# Recognition of a Peptoniphilus monooxygenase by an antibody Fv

The target is the antibiotic biosynthesis monooxygenase from Peptoniphilus.

Target sequence: MKFFTRKILTKENYNKALELLKELRDKSRLEQGCIYYDLYSDVDSPYTIIINEEWENLEFQQKHTQSEHFKRIVPLVAELVKEKSPLIRFDELKEIK

Starting Fv, numbered sequentially along each chain: VH: QVQLVQSGAEVKKPGSSVKVSCKASGGTSSNYIISWVRQAPGQGLEWMGWINFGDGITNYAQKFQGRVIITADESSNTAYMELNSLKSEDTAVYYCAKKDYDFDPDTGDGITFALKIWGQGTMVTVSS VL: DIVLTQTPLSLPVSLGDQASISCRSSQSVQYSAGNTYLHWYLQKPGQSPKLLIYKLSNRASGVPDRFSGSGSGTDFTLKISRVEAEDLGVYFCSQDYQSSSKTFGAGTKLELK

Modelled complex:
Amino acid sequence: MKFFTRKILTKENYNKALELLKELRDKSRLEQGCIYYDLYSDVDSPYTIIINEEWENLEFQQKHTQSEHFKRIVPLVAELVKEKSPLIRFDELKEIK
Amino acid sequence: QVQLVQSGAEVKKPGSSVKVSCKASGGTSSNYIISWVRQAPGQGLEWMGWINFGDGITNYAQKFQGRVIITADESSNTAYMELNSLKSEDTAVYYCAKKDYDFDPDTGDGITFALKIWGQGTMVTVSS
Amino acid sequence: DIVLTQTPLSLPVSLGDQASISCRSSQSVQYSAGNTYLHWYLQKPGQSPKLLIYKLSNRASGVPDRFSGSGSGTDFTLKISRVEAEDLGVYFCSQDYQSSSKTFGAGTKLELK
Repeated sequence: MKFFTRKILTKENYNKALELLKELRDKSRLEQGCIYYDLYSDVDSPYTIIINEEWENLEFQQKHTQSEHFKRIVPLVAELVKEKSPLIRFDELKEIK
Repeated sequence: QVQLVQSGAEVKKPGSSVKVSCKASGGTSSNYIISWVRQAPGQGLEWMGWINFGDGITNYAQKFQGRVIITADESSNTAYMELNSLKSEDTAVYYCAKKDYDFDPDTGDGITFALKIWGQGTMVTVSS
Repeated sequence: DIVLTQTPLSLPVSLGDQASISCRSSQSVQYSAGNTYLHWYLQKPGQSPKLLIYKLSNRASGVPDRFSGSGSGTDFTLKISRVEAEDLGVYFCSQDYQSSSKTFGAGTKLELK
């Protein structure tokens, strides 16, 4: 199960959110069923952090949402974002030529 | 059950500072946000800022940037709001309030609930 | 900042009446269906505000079902199906759509005729 989302921040809140998201990433990577959990910058949108994650199945992703680090960090980051963005679930990315 | 108890009323002179306390009972100090909101006589409510107890991260309303300092003492479960360079228009009731959080499984975001638990308010009067 | 305009500012009622309070935002506070960041509070005389409705239509714990919230986009309504004496006071709408802009309406006083 693959997911991505964007965290769109202000200049003032970017470093605060980045520190929290690095902790979320590092702890999420240690969870059973985590295939990857990665952070990216957005070249066209300064102060945006992209989260790209994959879990072996939906059960492991649901367990992830019950973890201490998720329950602490995700709501706090939600208070720091400038704009809300969806969590997008997808099966496979295909290249369009 | 979480309760928020604030310090008593204060009378201050212009140019001075005030520090209002907000003690939480029944909760942990490491997983919640305390917001500060004021209500001037005859005016609406104004959000001033918040602090997260766990790491001390703050966010201030732009109107109060540079004049407000919000702090927390985890050992006593107490948040503080200090407002500097007081003016007569700062006369208001100052409230602390706790937000409630949940997770939205459809969006994958933390759901921010409104201010669920409020302190009793602290009247601050600024007069010359 | 997102400005919330409440109407009416004063709403005289008799006990048992239906009451309706409007809140209009200067811009959308709706992220998606089911995710509208508009809330309602009641402040009784001499008391702190109390949460009634969060995220458009969800009643807070202990709030009677005679209270309901509705609306979309920029236009929102709080309804009380049968006003009781304990419902008298000032009603505020509030939004927390943006992290830097958390604002309140000016209030609607629900009072006896």

All structures and binding outcomes described here are computed predictions, not measurements.

## 1. Heavy p.Tyr101Phe

Heavy Tyr101, in CDR-H3, rests against target Pro75 and Glu79. Removing its hydroxyl is predicted to be harmless, and the starting design remains the incumbent. Phenylalanine keeps the contact with target Pro75 but not Glu79, suggesting that the hydroxyl contributes little here.

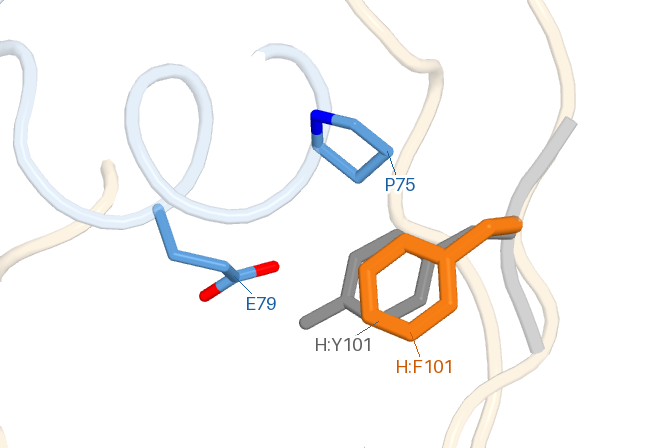
Heavy p.Tyr101Phe, with the old side chain in gray, the new in orange, and target Pro75 and Glu79 in blue. Throughout, dashed lines are the polar contacts of just the one model drawn; only those that persist from model to model count as bonds in the text.

## 2. Heavy p.Thr107Met / light p.Ser99Asp

Heavy Thr107 (CDR-H3) grazes target Pro86 and Leu87. Light Ser99 (CDR-L3) lies against target Glu79 and Leu80 and hydrogen-bonds to the Val81 backbone. Together the replacements are predicted to be harmful, and both are dropped. The mutant has no reliable pose. Aspartate may be repelled by target Glu79, but its effect cannot be separated from the methionine's.

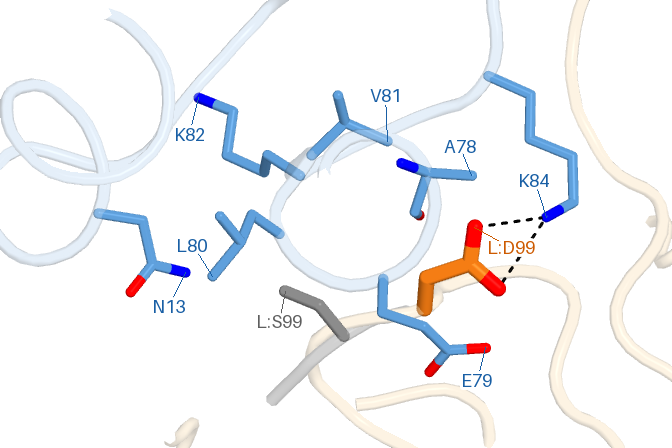
Light p.Ser99Asp among target residues including Glu79, Leu80 and Val81.

## 3. Heavy p.Lys99Tyr

Heavy Lys99, at the base of CDR-H3, lies against target Glu79 and forms a salt bridge with it. Tyrosine here is predicted to be harmful, so the incumbent stands. The new contacts are uncertain, but a neutral ring cannot supply the charge pairing, which is the likely cost.

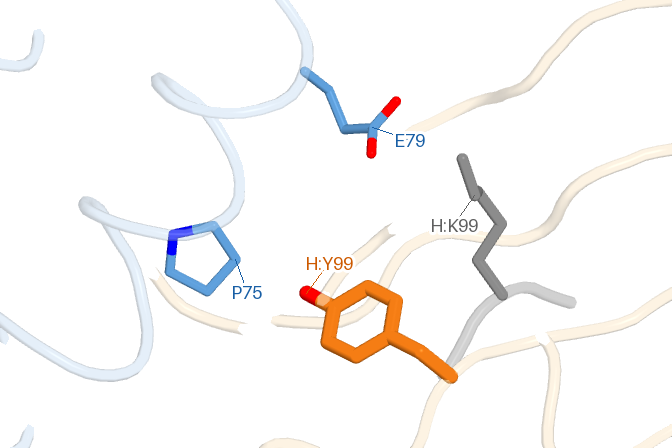
Heavy p.Lys99Tyr with target Pro75 and Glu79.

## 4. Heavy p.Thr107Gly

This mutant removes the side chain of heavy Thr107, which only brushes target Pro86 and Leu87. It is predicted to be harmful and is set aside. No dependable pose emerges, and such faint contacts do not explain the result. Glycine may loosen a loop that the branched threonine helps to shape.

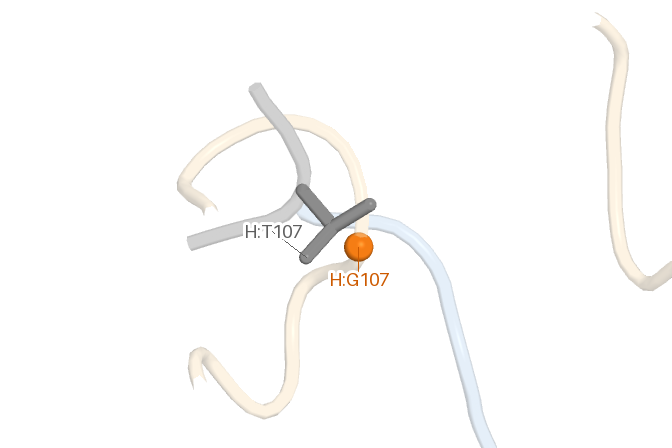
Heavy p.Thr107Gly, with no target residue near enough to draw.

## 5. Heavy p.Gly108Trp / light p.Lys102Leu

Heavy Gly108 (CDR-H3) skims target Phe70, Val74 and Leu87, while light Lys102 (CDR-L3) forms a salt bridge with target Glu79. The pair of replacements is predicted to be harmful, and neither is kept. The mutant cannot be placed with confidence. Crowding by tryptophan, loss of the lysine's charge, or both could be responsible.

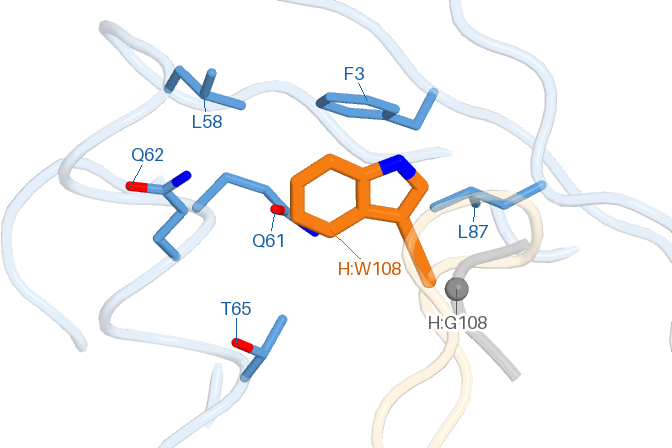
Heavy p.Gly108Trp with target residues including Phe3, Gln62, Thr65 and Leu87.

## 6. Heavy p.Gly108Ile

Heavy Gly108, just within reach of target Phe70, Val74 and Leu87, now changes alone. Isoleucine is predicted to be harmless, without displacing the incumbent. It settles against target Val74 and Leu87, and heavy Asn59 meets target Leu80. However, target Glu79 loses its contact with heavy Ile33 and its hydrogen bond from heavy Thr112, which may cancel the gain.

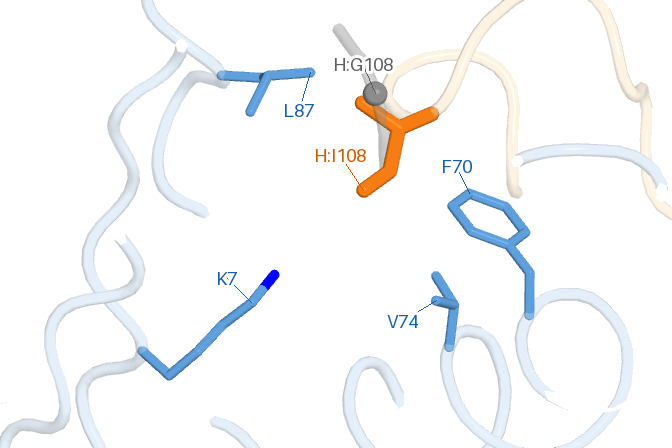
Heavy p.Gly108Ile with target Lys7, Phe70, Val74 and Leu87.

## 7. Heavy p.Asn52Ser

Heavy Asn52, in CDR-H2, contacts target Leu76. Shortening it to serine is predicted to be helpful, and this mutant becomes the incumbent. Serine retains the contact, while nearby heavy Asp55 gains a salt bridge with target Arg72 and also reaches Leu76. The smaller residue probably lets the loop settle against the target, outweighing a lost hydrogen bond between heavy Thr112 and target Glu79.

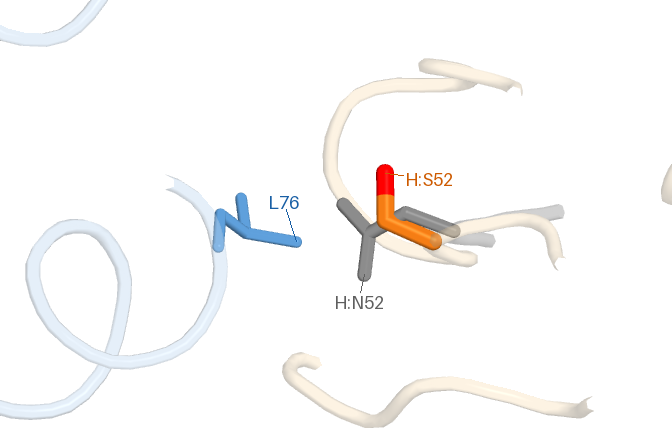
Heavy p.Asn52Ser beside target Leu76.

## 8. Heavy p.Lys99Pro / heavy p.Tyr101Lys

In the incumbent, heavy Lys99 pairs with target Glu79, and heavy Tyr101 rests on target Pro75. Replacing both is predicted to be severely harmful, and the mutant is discarded. It yields no trustworthy pose. The lost salt bridge, the missing ring and proline's backbone constraint may all contribute; a lysine two positions along evidently does not make up for them.

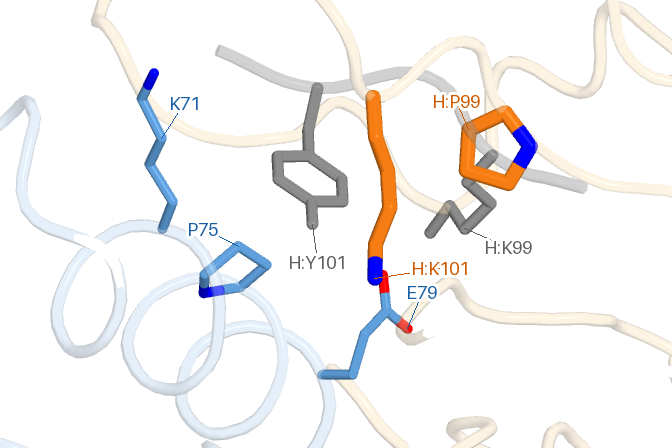
Heavy p.Lys99Pro / heavy p.Tyr101Lys laid onto the earlier design's pose, with target Lys71, Pro75 and Glu79.

## 9. Heavy p.Gly110Asn / light p.Tyr31Asp

Heavy Gly110 (CDR-H3) lightly touches target Val74 and Ala78, and light Tyr31 (CDR-L1) lies along target Lys84, Ser85 and Pro86. Predicted to be helpful as a pair, both replacements enter the incumbent.

Heavy Asn110 finds no stable partner, and light Asp31 keeps only target Pro86. Elsewhere, heavy Pro105 meets target Gln62, light Ala33 meets target Pro86, and light Tyr97 meets target Glu83. Heavy Asp109 gives up its salt bridge with target Lys7 and its contact with Ala78. The benefit may come from this wider resettling, and neither replacement can be credited alone.

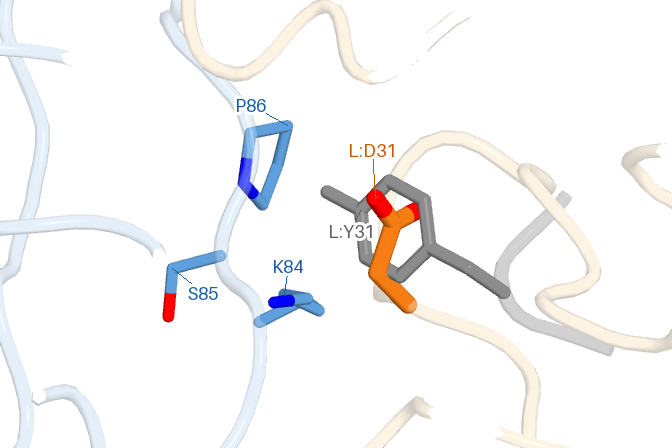
Light p.Tyr31Asp with target Lys84, Ser85 and Pro86.

## 10. Heavy p.Ile57Met

Heavy Ile57, in CDR-H2, leans on target Leu20. The exchange for methionine is predicted to be harmless, and the incumbent stays. The longer chain reaches target Lys16 and Leu80 as well as Leu20. Meanwhile heavy Ser52 and Asp55 leave target Leu76, and the salt bridge to target Arg72 breaks, so the loop appears to trade one grip for another.

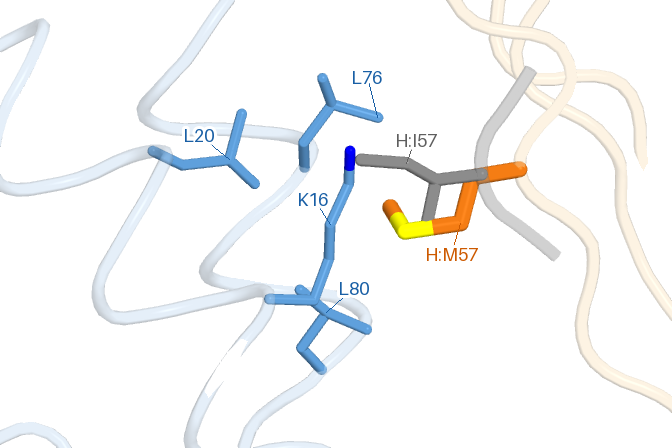
Heavy p.Ile57Met with target Lys16, Leu20, Leu76 and Leu80.

## 11. Light p.Leu56Ala

Light Leu56, in CDR-L2, has no persistent contact with the target. Trimming it is predicted to be harmless, and the replacement is not carried forward. Alanine is equally uninvolved, and the loss of a contact between light Gln98 and target Lys82 seems to matter little.

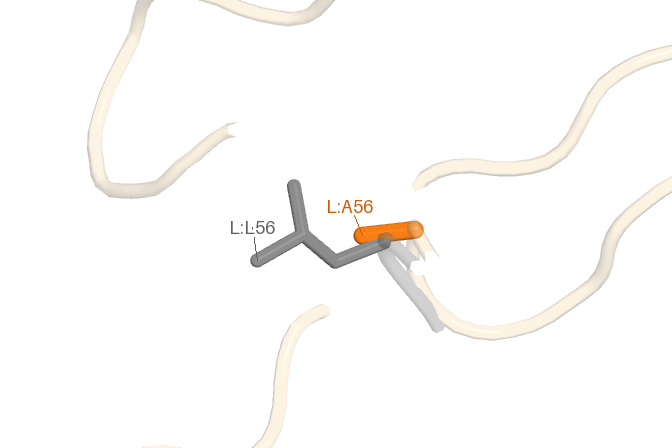
Light p.Leu56Ala, too far from the target for any of its residues to appear.

## 12. Heavy p.Thr58Pro

The backbone of heavy Thr58, in CDR-H2, hydrogen-bonds to target Lys16. Proline is predicted to be harmless, leaving the incumbent in place. It makes no lasting target contact, and heavy Trp50 and Ser52 lose touch with target Leu76. Heavy Asp55 switches its salt bridge from target Arg72 to Lys16, which may compensate.

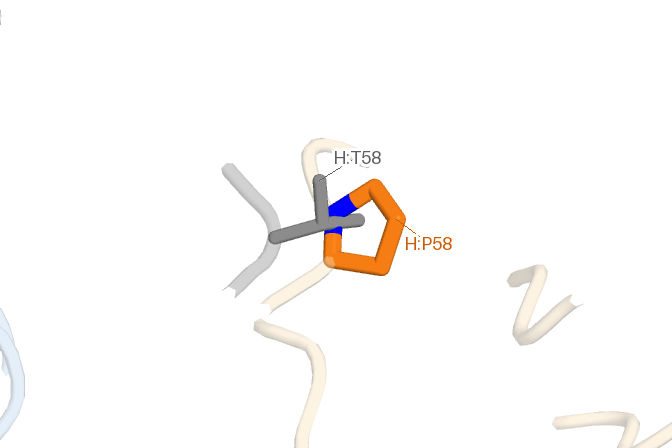
Heavy p.Thr58Pro, with no target residue within drawing distance.

## 13. Heavy p.Asp109Gly

Heavy Asp109, in CDR-H3, has had no stable target partner since mutant 9. Removing its side chain is predicted to be helpful, giving a new incumbent. Glycine only grazes target Leu87, but CDR-L3 rearranges its contacts. Light Tyr97 hydrogen-bonds to target Glu83, and light Gln98 leaves target Lys82. Light Ser99 shifts its hydrogen bonding from the backbone of target Val81 to that of Ala78, while resting against Val81. Shedding an unpaired charge, or gaining backbone freedom, may permit this fit.

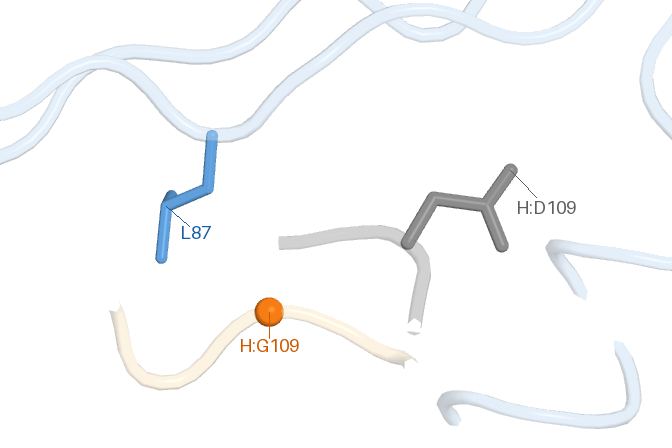
Heavy p.Asp109Gly near target Leu87, with the old binder laid onto the new pose.

## 14. Heavy p.Asp55Tyr

Heavy Asp55, in CDR-H2, forms a salt bridge with target Arg72 and touches Leu76. Its replacement by tyrosine is predicted to be harmful, so aspartate stays. The ring contacts target Leu20, Arg72 and Leu76, and the residue hydrogen-bonds to target Glu23 and Arg72.

The salt bridge is gone, however, as are the hydrogen bonds from heavy Thr58 to target Lys16 and from light Tyr97 to target Glu83. Light Ser99 swings back from the backbone of target Ala78 to that of Val81. Richer local contact apparently fails to repay these disturbances.

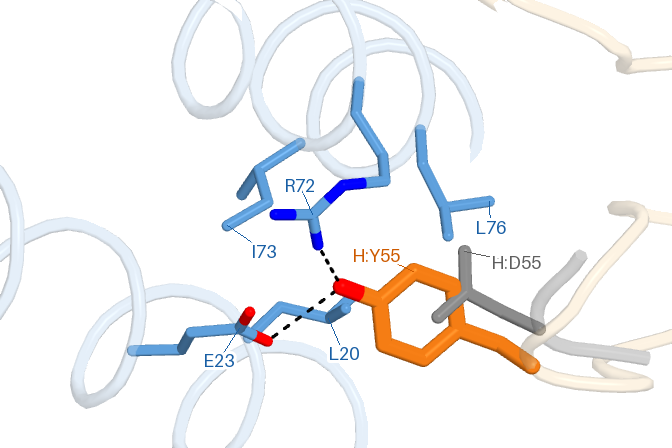
Heavy p.Asp55Tyr with target Leu20, Glu23, Arg72, Ile73 and Leu76.

## 15. Heavy p.Tyr32Phe

Heavy Tyr32, in CDR-H1, makes no consistent target contact. Loss of its hydroxyl is predicted to be harmless, and the incumbent is retained. Phenylalanine also stays clear of the target, and neighbouring heavy Ile33 loses its contact with target Pro75 at little apparent cost.

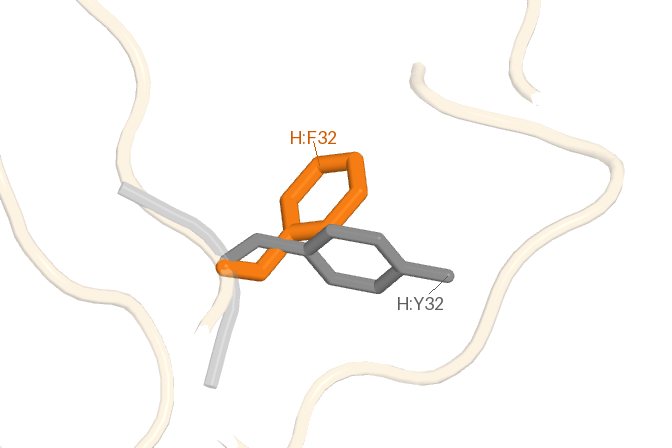
Heavy p.Tyr32Phe, with no target residue close enough to show.

## The final design

The best design is mutant 13, carrying heavy p.Asn52Ser / heavy p.Asp109Gly / heavy p.Gly110Asn / light p.Tyr31Asp. It is predicted to be a far better binder than the starting Fv, with moderate confidence in the modelled interface.

Final sequence: VH: QVQLVQSGAEVKKPGSSVKVSCKASGGTSSNYIISWVRQAPGQGLEWMGWISFGDGITNYAQKFQGRVIITADESSNTAYMELNSLKSEDTAVYYCAKKDYDFDPDTGGNITFALKIWGQGTMVTVSS VL: DIVLTQTPLSLPVSLGDQASISCRSSQSVQDSAGNTYLHWYLQKPGQSPKLLIYKLSNRASGVPDRFSGSGSGTDFTLKISRVEAEDLGVYFCSQDYQSSSKTFGAGTKLELK

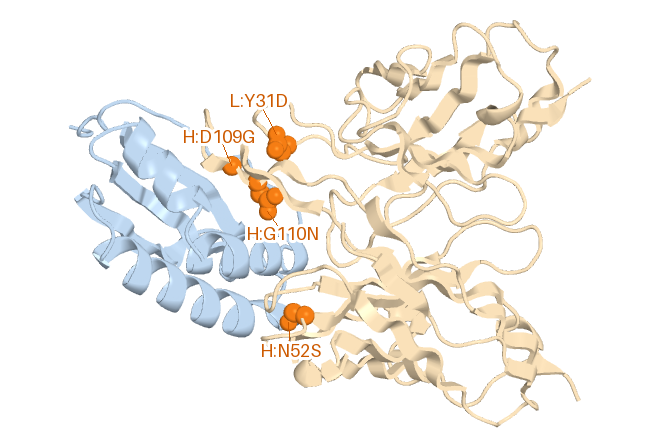
The final complex, with the target in pale blue, the binder in pale orange, and side chains that differ from the start as orange spheres.

## What this target wants from a binder

The predictions favor positive charge around target Glu79, supplied by heavy Lys99 and light Lys102. Every mutant lacking either is predicted to be harmful, although only heavy Lys99 is replaced alone.

The neighbouring helical surface suits aromatic and aliphatic side chains. Heavy Ile33, Trp50, Tyr101 and Phe103 together cover target Phe70, Val74, Pro75, Leu76 and Leu80, and heavy Ile57 covers target Leu20. Phenylalanine serves about equally at heavy 101, as does methionine at heavy 57. In CDR-H2, the predictions prefer a small serine at heavy 52 and an aspartate at heavy 55, within reach of target Arg72.

The light chain holds the target from Ala78 to Pro86, through hydrogen bonds from light Asp96, Tyr97 and Ser99 and packing by light Asp31, Ala33 and Tyr37.

The predictions argue against tyrosine at heavy 55, an unpaired aspartate at heavy 109 and glycine at heavy 107, even though glycine is favored at heavy 109. Aspartate at light 99, tryptophan at heavy 108 and lysine at heavy 101 are suspect, but appear only in double mutants. Added contacts at one residue bring no predicted benefit in these mutants when they come at the expense of salt bridges and hydrogen bonds elsewhere.